Biochemist: What is the target, and what are we starting from?

Structural biologist: It is the anaerobic ribonucleoside-triphosphate reductase from a Parcubacteria group bacterium, possibly just one domain of it. Enzymes of this family make DNA building blocks without oxygen. The binder is a 94-residue helical minibinder. Structures and binding verdicts alike are computed here; nothing has been measured.

Biochemist: These are the two sequences.
Target: MKVLKRDGSQEEFDVEKLKISIVAAAKDAEVDSSQFAESVAQTVAQGFSGKDQIGFSEIRDAVLVELAKVAPTAVEAWKNHEKGVKGLLTQ
Starting binder: SKEEEAKALLKQLIKLLDEEQKKAFKKIIKVGEEILEDVADFYEDLFKYLAFSLIFESFTAEEYASVAAKIGIKYAKEQGKEDKKEELIKAIKQ

In silico complex, binder last:
């Protein structure tokens, strides 16, 4: 399964990259992710089972849906990091 | 410790980068380690901001270096090392 990046390139979907991004959002929200980071990552990955390719926004939306169920404050932290990274790039 | 935990997470992130991204990112980290008196917050912010980007963004090696350098400049300013920020800026381009 391939991830379609914003520049049109493709990358092999890597569940470990997804997991580490969940860990980062949880850490910023001060939530211990050890009990859910792996299961959230695997649940999202399974939701795309059978697709040849998926878009960046599809992955984000699915992660936010699953995070809202287990760690709602991590959803807001995720969105804040997205804004923060874009701000750093445009300065 | 906070520093050891943040560095371990950052190492896990680095393993997930391609070779050009690793090279550019590690160069900025090395400069930050030379400039900053306390690196714990630097490592933690590097992890937090850049882990988010791995699966969602198509950052070039230069973009990873730029974000890392800007985080390093933030902490250089907070630690009274703002006169060293040019070393981080130069490192972005190799």
């Amino acid at each position: 399964m391939k991830v379609l990046k914003r520049d049109g390139s493709q990358e092999e979907f890597d569940v470990e990259k997804l997991k580490i991004s969940i860990v980062a959002a949880a850490k910023d929200a001060e939530v211990d992710s050890s009990q859910f980071a792996e299961s959230v990552a695997q649940t999202v990955a399974q939701g795309f089972s059978g697709k040849d390719q998926i878009g960046f926004s599809e992955i984000r939306d699915a992660v936010l849906v699953e995070l809202a169920k287990v760690a709602p404050t991590a959803v807001e932290a995720w969105k804040n990091h997205e804004k923060g990274v874009k701000g750093l790039l445009t300065q | 410790s906070k520093e050891e935990e943040a560095k371990a997470l950052l190492k896990q992130l680095i393993k997930l980068l391609d070779e050009e991204q690793k090279k550019a990112f590690k160069k900025i980290i090395k400069v930050g380690e030379e400039i900053l008196e306390d690196v714990a917050d630097f490592y933690e912010d590097l992890f937090k901001y850049l882990a988010f980007s791995l699966i969602f963004e198509s950052f070039t090696a230069e973009e990873y270096a730029s974000v890392a350098a800007k985080i390093g400049i933030k902490y250089a300013k907070e630690q009274g090392k703002e006169d060293k920020k040019e070393e981080l800026i130069k490192a972005i381009k190799q």
Where do they meet?

Structural biologist: Mostly on two target helices, one running from E16 to D28 and the other around W78 to L89, with the strand residue K5 and nearby loops at the edge. The surface mixes greasy residues (I20, V23, W78, L88) with charged ones (K17, K27, D28). Binder helix 3, roughly positions 44 to 56, supplies most of the contacts.

Biochemist: The first design has four replacements: D to E at position 45, F to R at 52, I to F at 55 and A to P at 61. What did the old residues do?

Structural biologist: Binder F52 packs on target W78, H81 and E82. Binder I55 sits against F13, K17, L18 and I59, and its backbone hydrogen-bonds to K5. D45 and A61 have no steady contact. Predicted binding is improved, so this becomes the baseline. R52 now reaches S21, A24 and A25 as well as W78 and H81, and forms a salt bridge with D28; F55 adds V3. Opposite charge at D28 and a larger greasy ring at 55 plausibly help, but the four changes can't be separated.

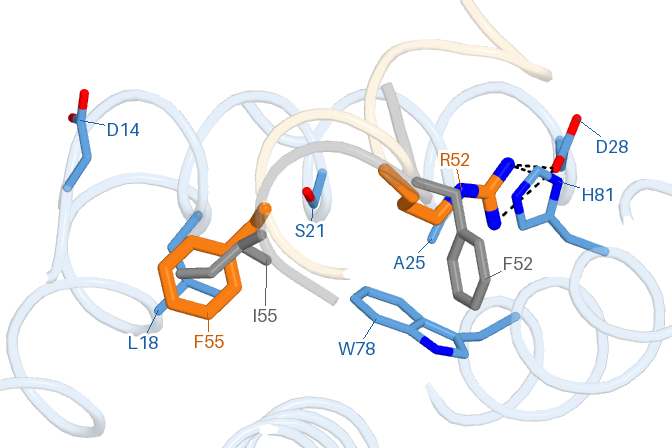
Close-up of I to F at position 55 and F to R at position 52, with the old side chains gray, the new ones orange and target residues, including D28, W78 and L18, blue. The close-ups each come from a single predicted structure, whose polar contacts are dashed; only those that persist from model to model count as bonds in the text.

Biochemist: Next, L to Q at position 16, R to Y at 52 and E to Q at 57. L16 lies on helix 1 against target E16, K17 and I20, and E57, in a loop, has a salt bridge with R6.

Structural biologist: The model expects much weaker binding, and the baseline stays. Q16 only grazes K17 and I20. Y52 touches H81, E82 and V85 but loses D28, while Q57 keeps a hydrogen bond to R6 without the salt bridge. Lost charge pairing is a likely contributor, though the blame is shared.

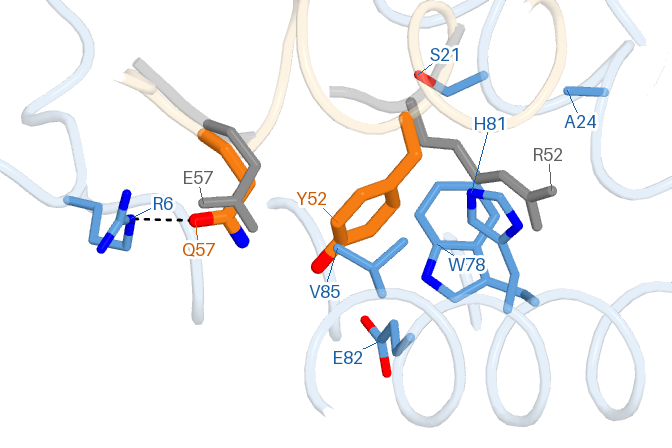
Close-up of R to Y at position 52 and E to Q at position 57, with target residues R6, W78, H81 and E82.

Biochemist: What about R to M at position 52, L to I at 54, F to Y at 56 and F to E at 59?

Structural biologist: In the baseline, binder L54 packs on K17 and its backbone bonds to K5. Binder F56 nestles among target L18, F56, I59, R60 and W78, and binder F59 rests on L89. With all four replaced, predicted affinity decreases sharply, and the baseline holds. M52 keeps W78 and H81 but not D28; I54 loses the K5 bond; Y56 gains a hydrogen bond to E82 but keeps only F56 of its greasy neighbors; E59 touches nothing steadily. Swapping greasy contact for polarity probably costs more than it returns.

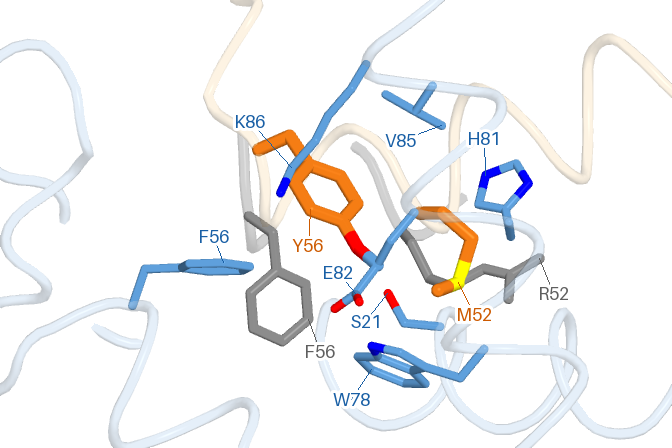
Close-up of F to Y at position 56 and R to M at position 52, with target residues F56, W78, H81 and E82.

Biochemist: Now E to K at position 5, L to Q at 9, F to R at 47 and F to W at 56. E5 has a salt bridge with target K27, L9 packs on K27, and F47 sits on V23 and A24.

Structural biologist: This design is far less likely to bind, by the model, so the baseline is unchanged. The binder has no reliable placement, which leaves no new contacts to read. K5 would face K27 with like charge, and R47 would bring charge to a greasy patch; either could hurt, and W56 can't be judged alone.

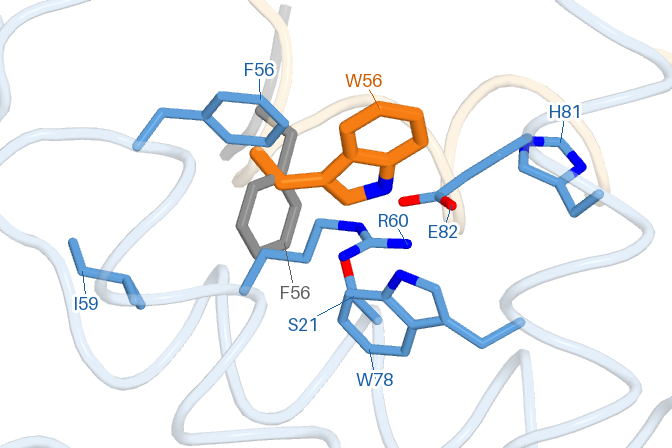
Close-up of F to W at position 56, with target residues F56, I59, R60 and W78.

Biochemist: And E to A at position 44, L to Y at 54, V to T at 67 and K to R at 70?

Structural biologist: E44 just grazes target K27, L54 covers K17, V67 rests on L89, and the K70 side chain hydrogen-bonds to the backbone of L88. Together the replacements are predicted to destabilize the complex badly; the baseline remains. Again the pose is unreliable, and the contacts don't show which change matters.

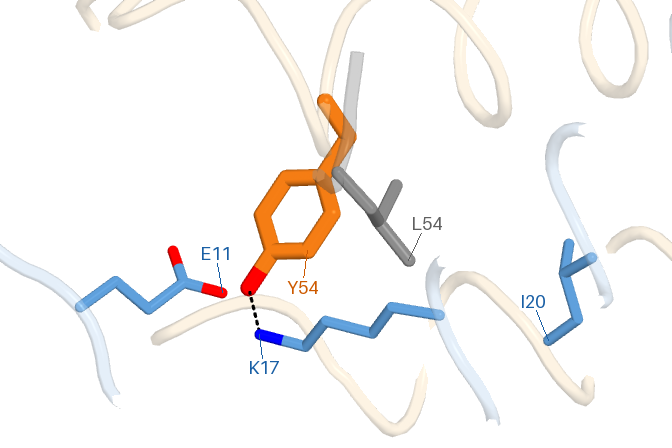
Close-up of L to Y at position 54, with target residues E11, K17 and I20.

Biochemist: Consider L to A at position 9, L to I at 13 and F to Y at 56. The two leucines touch K27 and I20 on the target.

Structural biologist: Predicted binding is greatly reduced, without a trustworthy pose, and the baseline stands. A9 is smaller and Y56 puts a hydroxyl into a largely greasy pocket, so either may contribute.

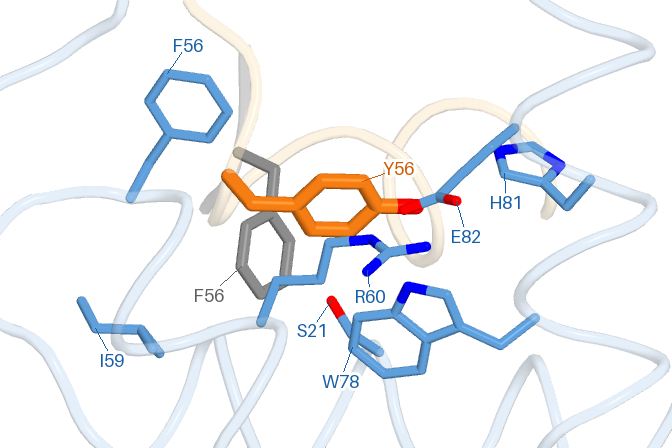
Close-up of F to Y at position 56, with target residues F56, I59, W78 and E82.

Biochemist: Here is a single replacement: R to F at position 52. R52 has the salt bridge with D28, plus contacts with S21, A24, A25, W78 and H81.

Structural biologist: Predicted binding is weaker, and the baseline is kept. F52 packs on W78, H81, E82 and V85. It is aromatic and greasy, but it can't pair with D28, which is the likely loss.

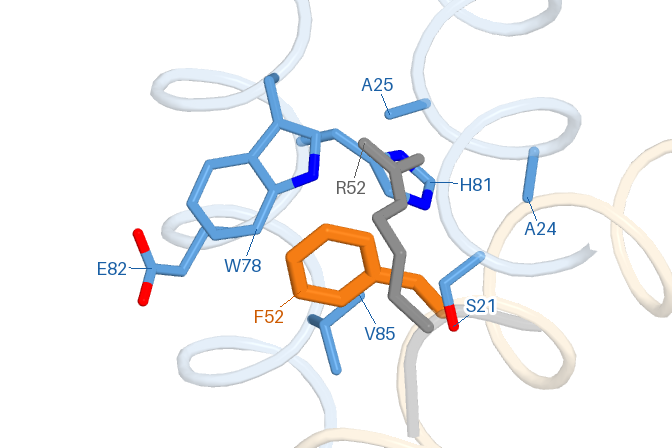
Close-up of R to F at position 52, with target residues S21, W78, H81 and V85.

Biochemist: Then would R to K at position 52 do, since it keeps the positive charge?

Structural biologist: It too is predicted to bind less well than the baseline, which stays. K52 packs only on H81, with no salt bridge to D28. Positive charge by itself seems insufficient; arginine's larger, flatter end group may suit this spot better.

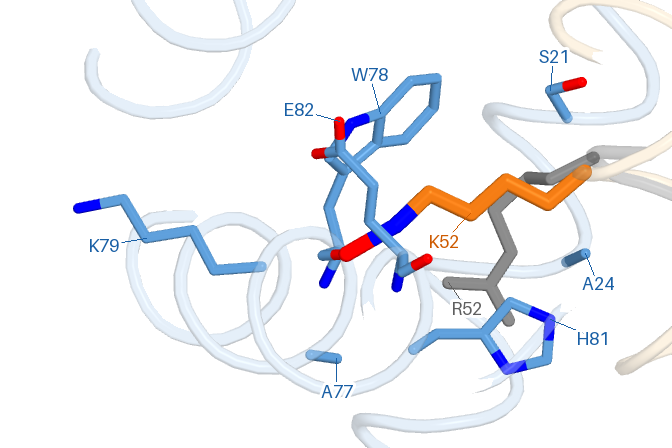
Close-up of R to K at position 52, with target residues S21, A24, W78 and H81.

Biochemist: The next design carries I to V at position 28, A to G at 51 and S to A at 53. A51 packs on target I20, S53 grazes V85, and I28 touches nothing steadily.

Structural biologist: The complex is predicted to be more stable, and this design becomes the baseline. G51 now makes a backbone hydrogen bond to S21, while V28 and A53 have no steady contact. Glycine's lack of a side chain may allow the closer approach, but the three changes came together.

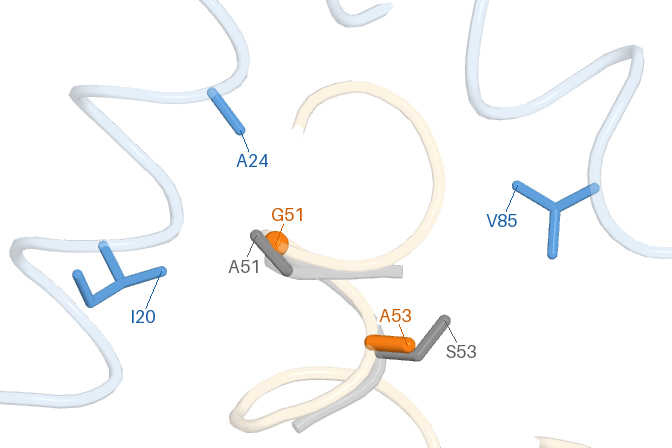
Close-up of A to G at position 51 and S to A at position 53, with target residues I20, A24 and V85.

Biochemist: Try Q to M at position 12, F to M at 47, F to L at 56 and F to E at 59. Q12 grazes I20, F47 covers I20, V23 and A24, and F59 lies on L89.

Structural biologist: Predicted affinity falls steeply, and the baseline carries on. No dependable pose emerges. M47 and L56 stay greasy but lose their aromatic rings, and E59 puts charge beside a leucine; any of these could matter.

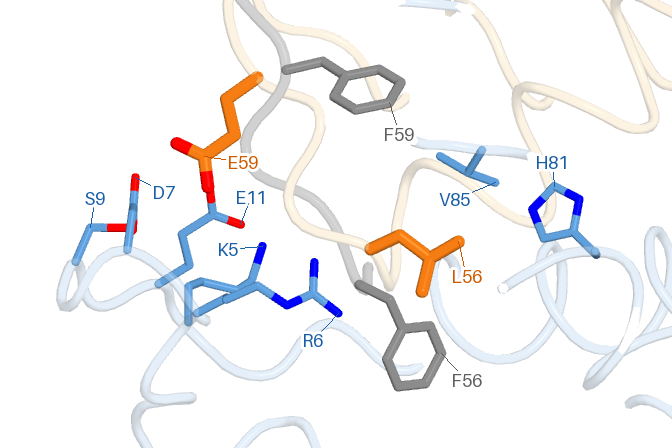
Close-up of F to L at position 56 and F to E at position 59, laid onto the earlier design's pose, with target residues K5, R6, H81 and V85.

Biochemist: What if only position 47 changes, F to K?

Structural biologist: That one replacement makes the design much less likely to bind, by the model, and the baseline is retained. The pose is no longer reliable. A charged lysine is a poor match for I20, V23 and A24, and K27 nearby carries the same charge.

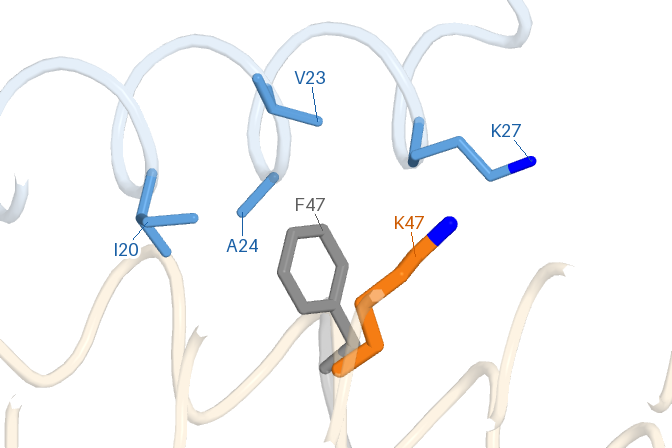
Close-up of F to K at position 47, laid onto the earlier design's pose, with target residues I20, V23, A24 and K27.

Biochemist: G to A at position 32 is on helix 2, away from the target. Does it matter?

Structural biologist: Predicted binding is stronger, and this is the new baseline. A32 touches no target residue, so the contacts don't explain the gain. Alanine favors helix more than glycine does, so a steadier binder is a reasonable guess.

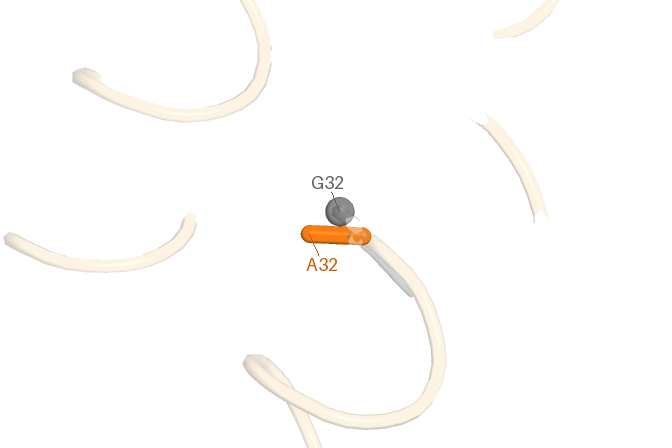
Close-up of G to A at position 32, where no target residue is close enough to be drawn.

Biochemist: Now E to K at position 5, Y to R at 49 and E to Q at 63. The Y49 side chain hydrogen-bonds to the backbone of V85 and L88 and packs on both; E63 packs on L89.

Structural biologist: The model predicts a large loss of binding, so the baseline stays. K5 has no steady contact, R49 keeps only L88, and Q63 still rests on L89. Losing the E5 salt bridge and the tyrosine's contacts both look costly, though they can't be weighed separately.

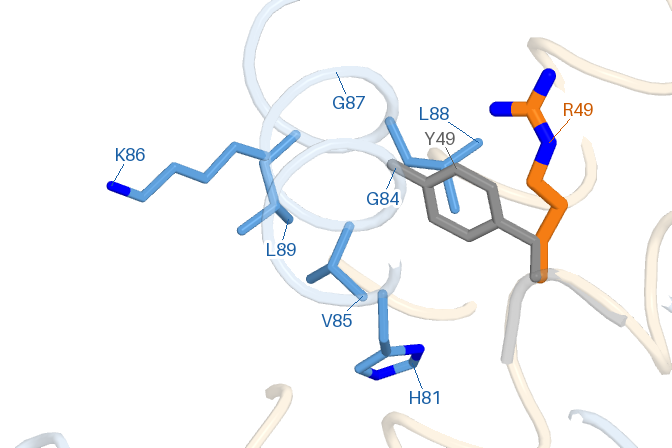
Close-up of Y to R at position 49, with target residues V85, G87, L88 and L89.

Biochemist: Back to position 52 alone: R to H?

Structural biologist: Predicted binding is sharply reduced, and the baseline remains. H52 packs on W78, H81 and E82, but the D28 salt bridge is gone. Histidine is smaller and often uncharged, a likely handicap.

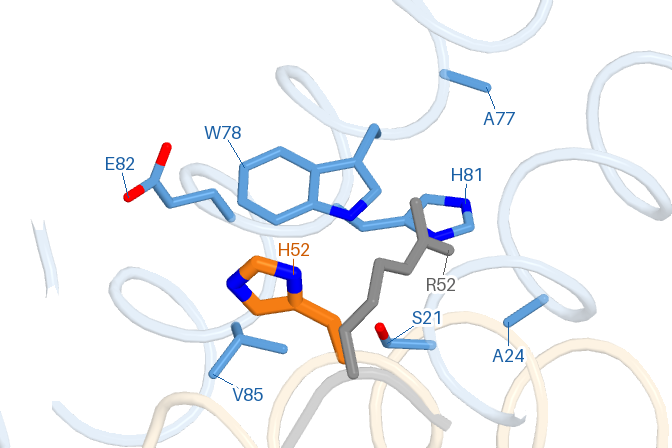
Close-up of R to H at position 52, with target residues S21, W78, H81 and E82.

Biochemist: How about L to V at position 9, E to K at 44, R to K at 52 and F to Y at 55?

Structural biologist: The complex is predicted to be much less stable, and the baseline holds. This time K52 does keep the D28 salt bridge and hydrogen-bonds to H81. Y55 gains a hydrogen bond to the backbone of D14, but loses F13 and the backbone bond to K5. V9 and K44 have no steady contact, and E5 loses its salt bridge with K27. Added positive charge near K27 may be part of it.

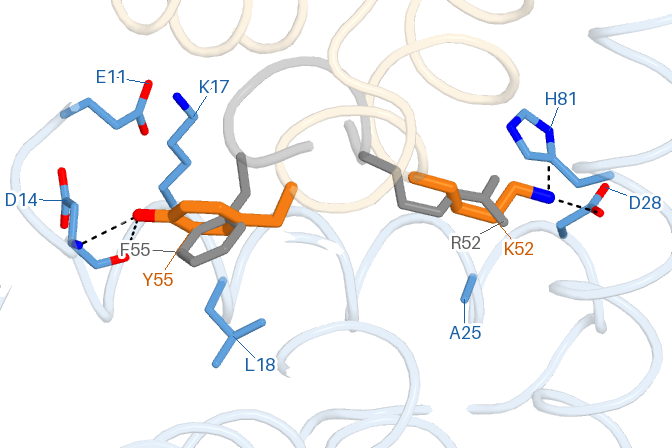
Close-up of F to Y at position 55 and R to K at position 52, with target residues D14, K17, D28 and H81.

Biochemist: And F to I at position 55, S to Y at 58 and F to I at 59? S58 only brushes K5, D7 and S9.

Structural biologist: Predicted affinity decreases greatly, and the baseline is unchanged. I55 keeps most of its neighbors but loses V3, Y58 still only brushes the same residues, and I59 merely skims L89. Less aromatic surface is a plausible cause, not an isolated one.

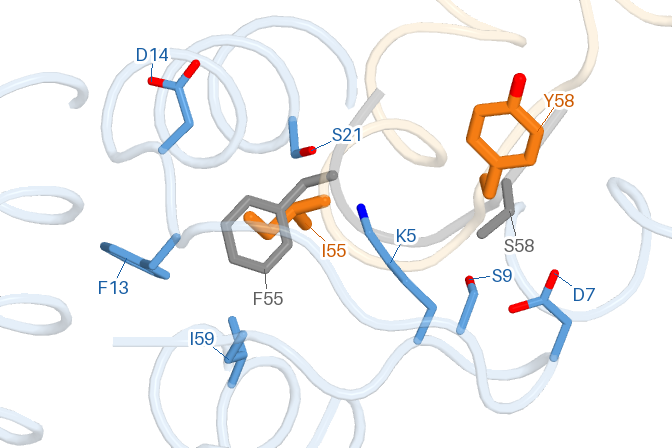
Close-up of F to I at position 55 and S to Y at position 58, with target residues K5, D7, F13 and I59.

Biochemist: Which design is best overall?

Structural biologist: The one completed by G to A at position 32, predicted to bind far more strongly than the start.
Final binder: SKEEEAKALLKQLIKLLDEEQKKAFKKVIKVAEEILEDVADFYEELFKYLGRALFFESFTPEEYASVAAKIGIKYAKEQGKEDKKEELIKAIKQ

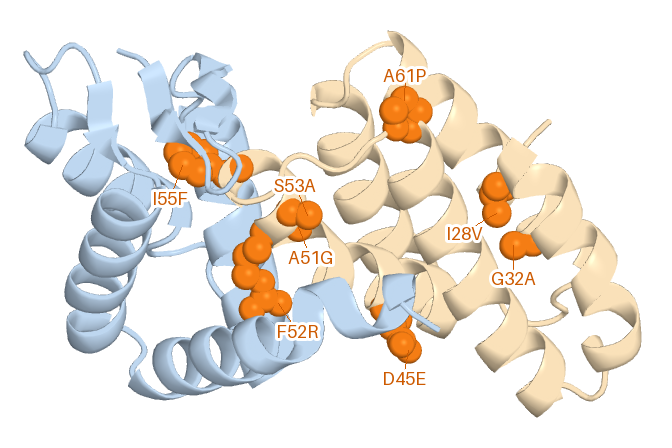
The whole final complex, with the target pale blue, the binder pale orange and the side chains that differ from the start shown as orange spheres.

Biochemist: So what does this target want from a binder?

Structural biologist: The predictions favor arginine at position 52, beside D28, W78 and H81; phenylalanine, lysine and histidine each do worse there on their own. They favor a greasy aromatic at 47 against I20, V23 and A24, where lysine alone is very damaging.

The other lessons are less certain, because those edits came in groups. Phenylalanine looks best at 55 and 56, and at 59 against L89. Keeping Y49 on V85 and L88, E5 opposite K27, and E57 opposite R6 also seems wise. Glycine at 51 may help the backbone meet S21.

Avoid positive charge facing K27 and polar or charged groups on the greasy patches. And look beyond the interface: position 32 suggests that a residue touching nothing can still matter.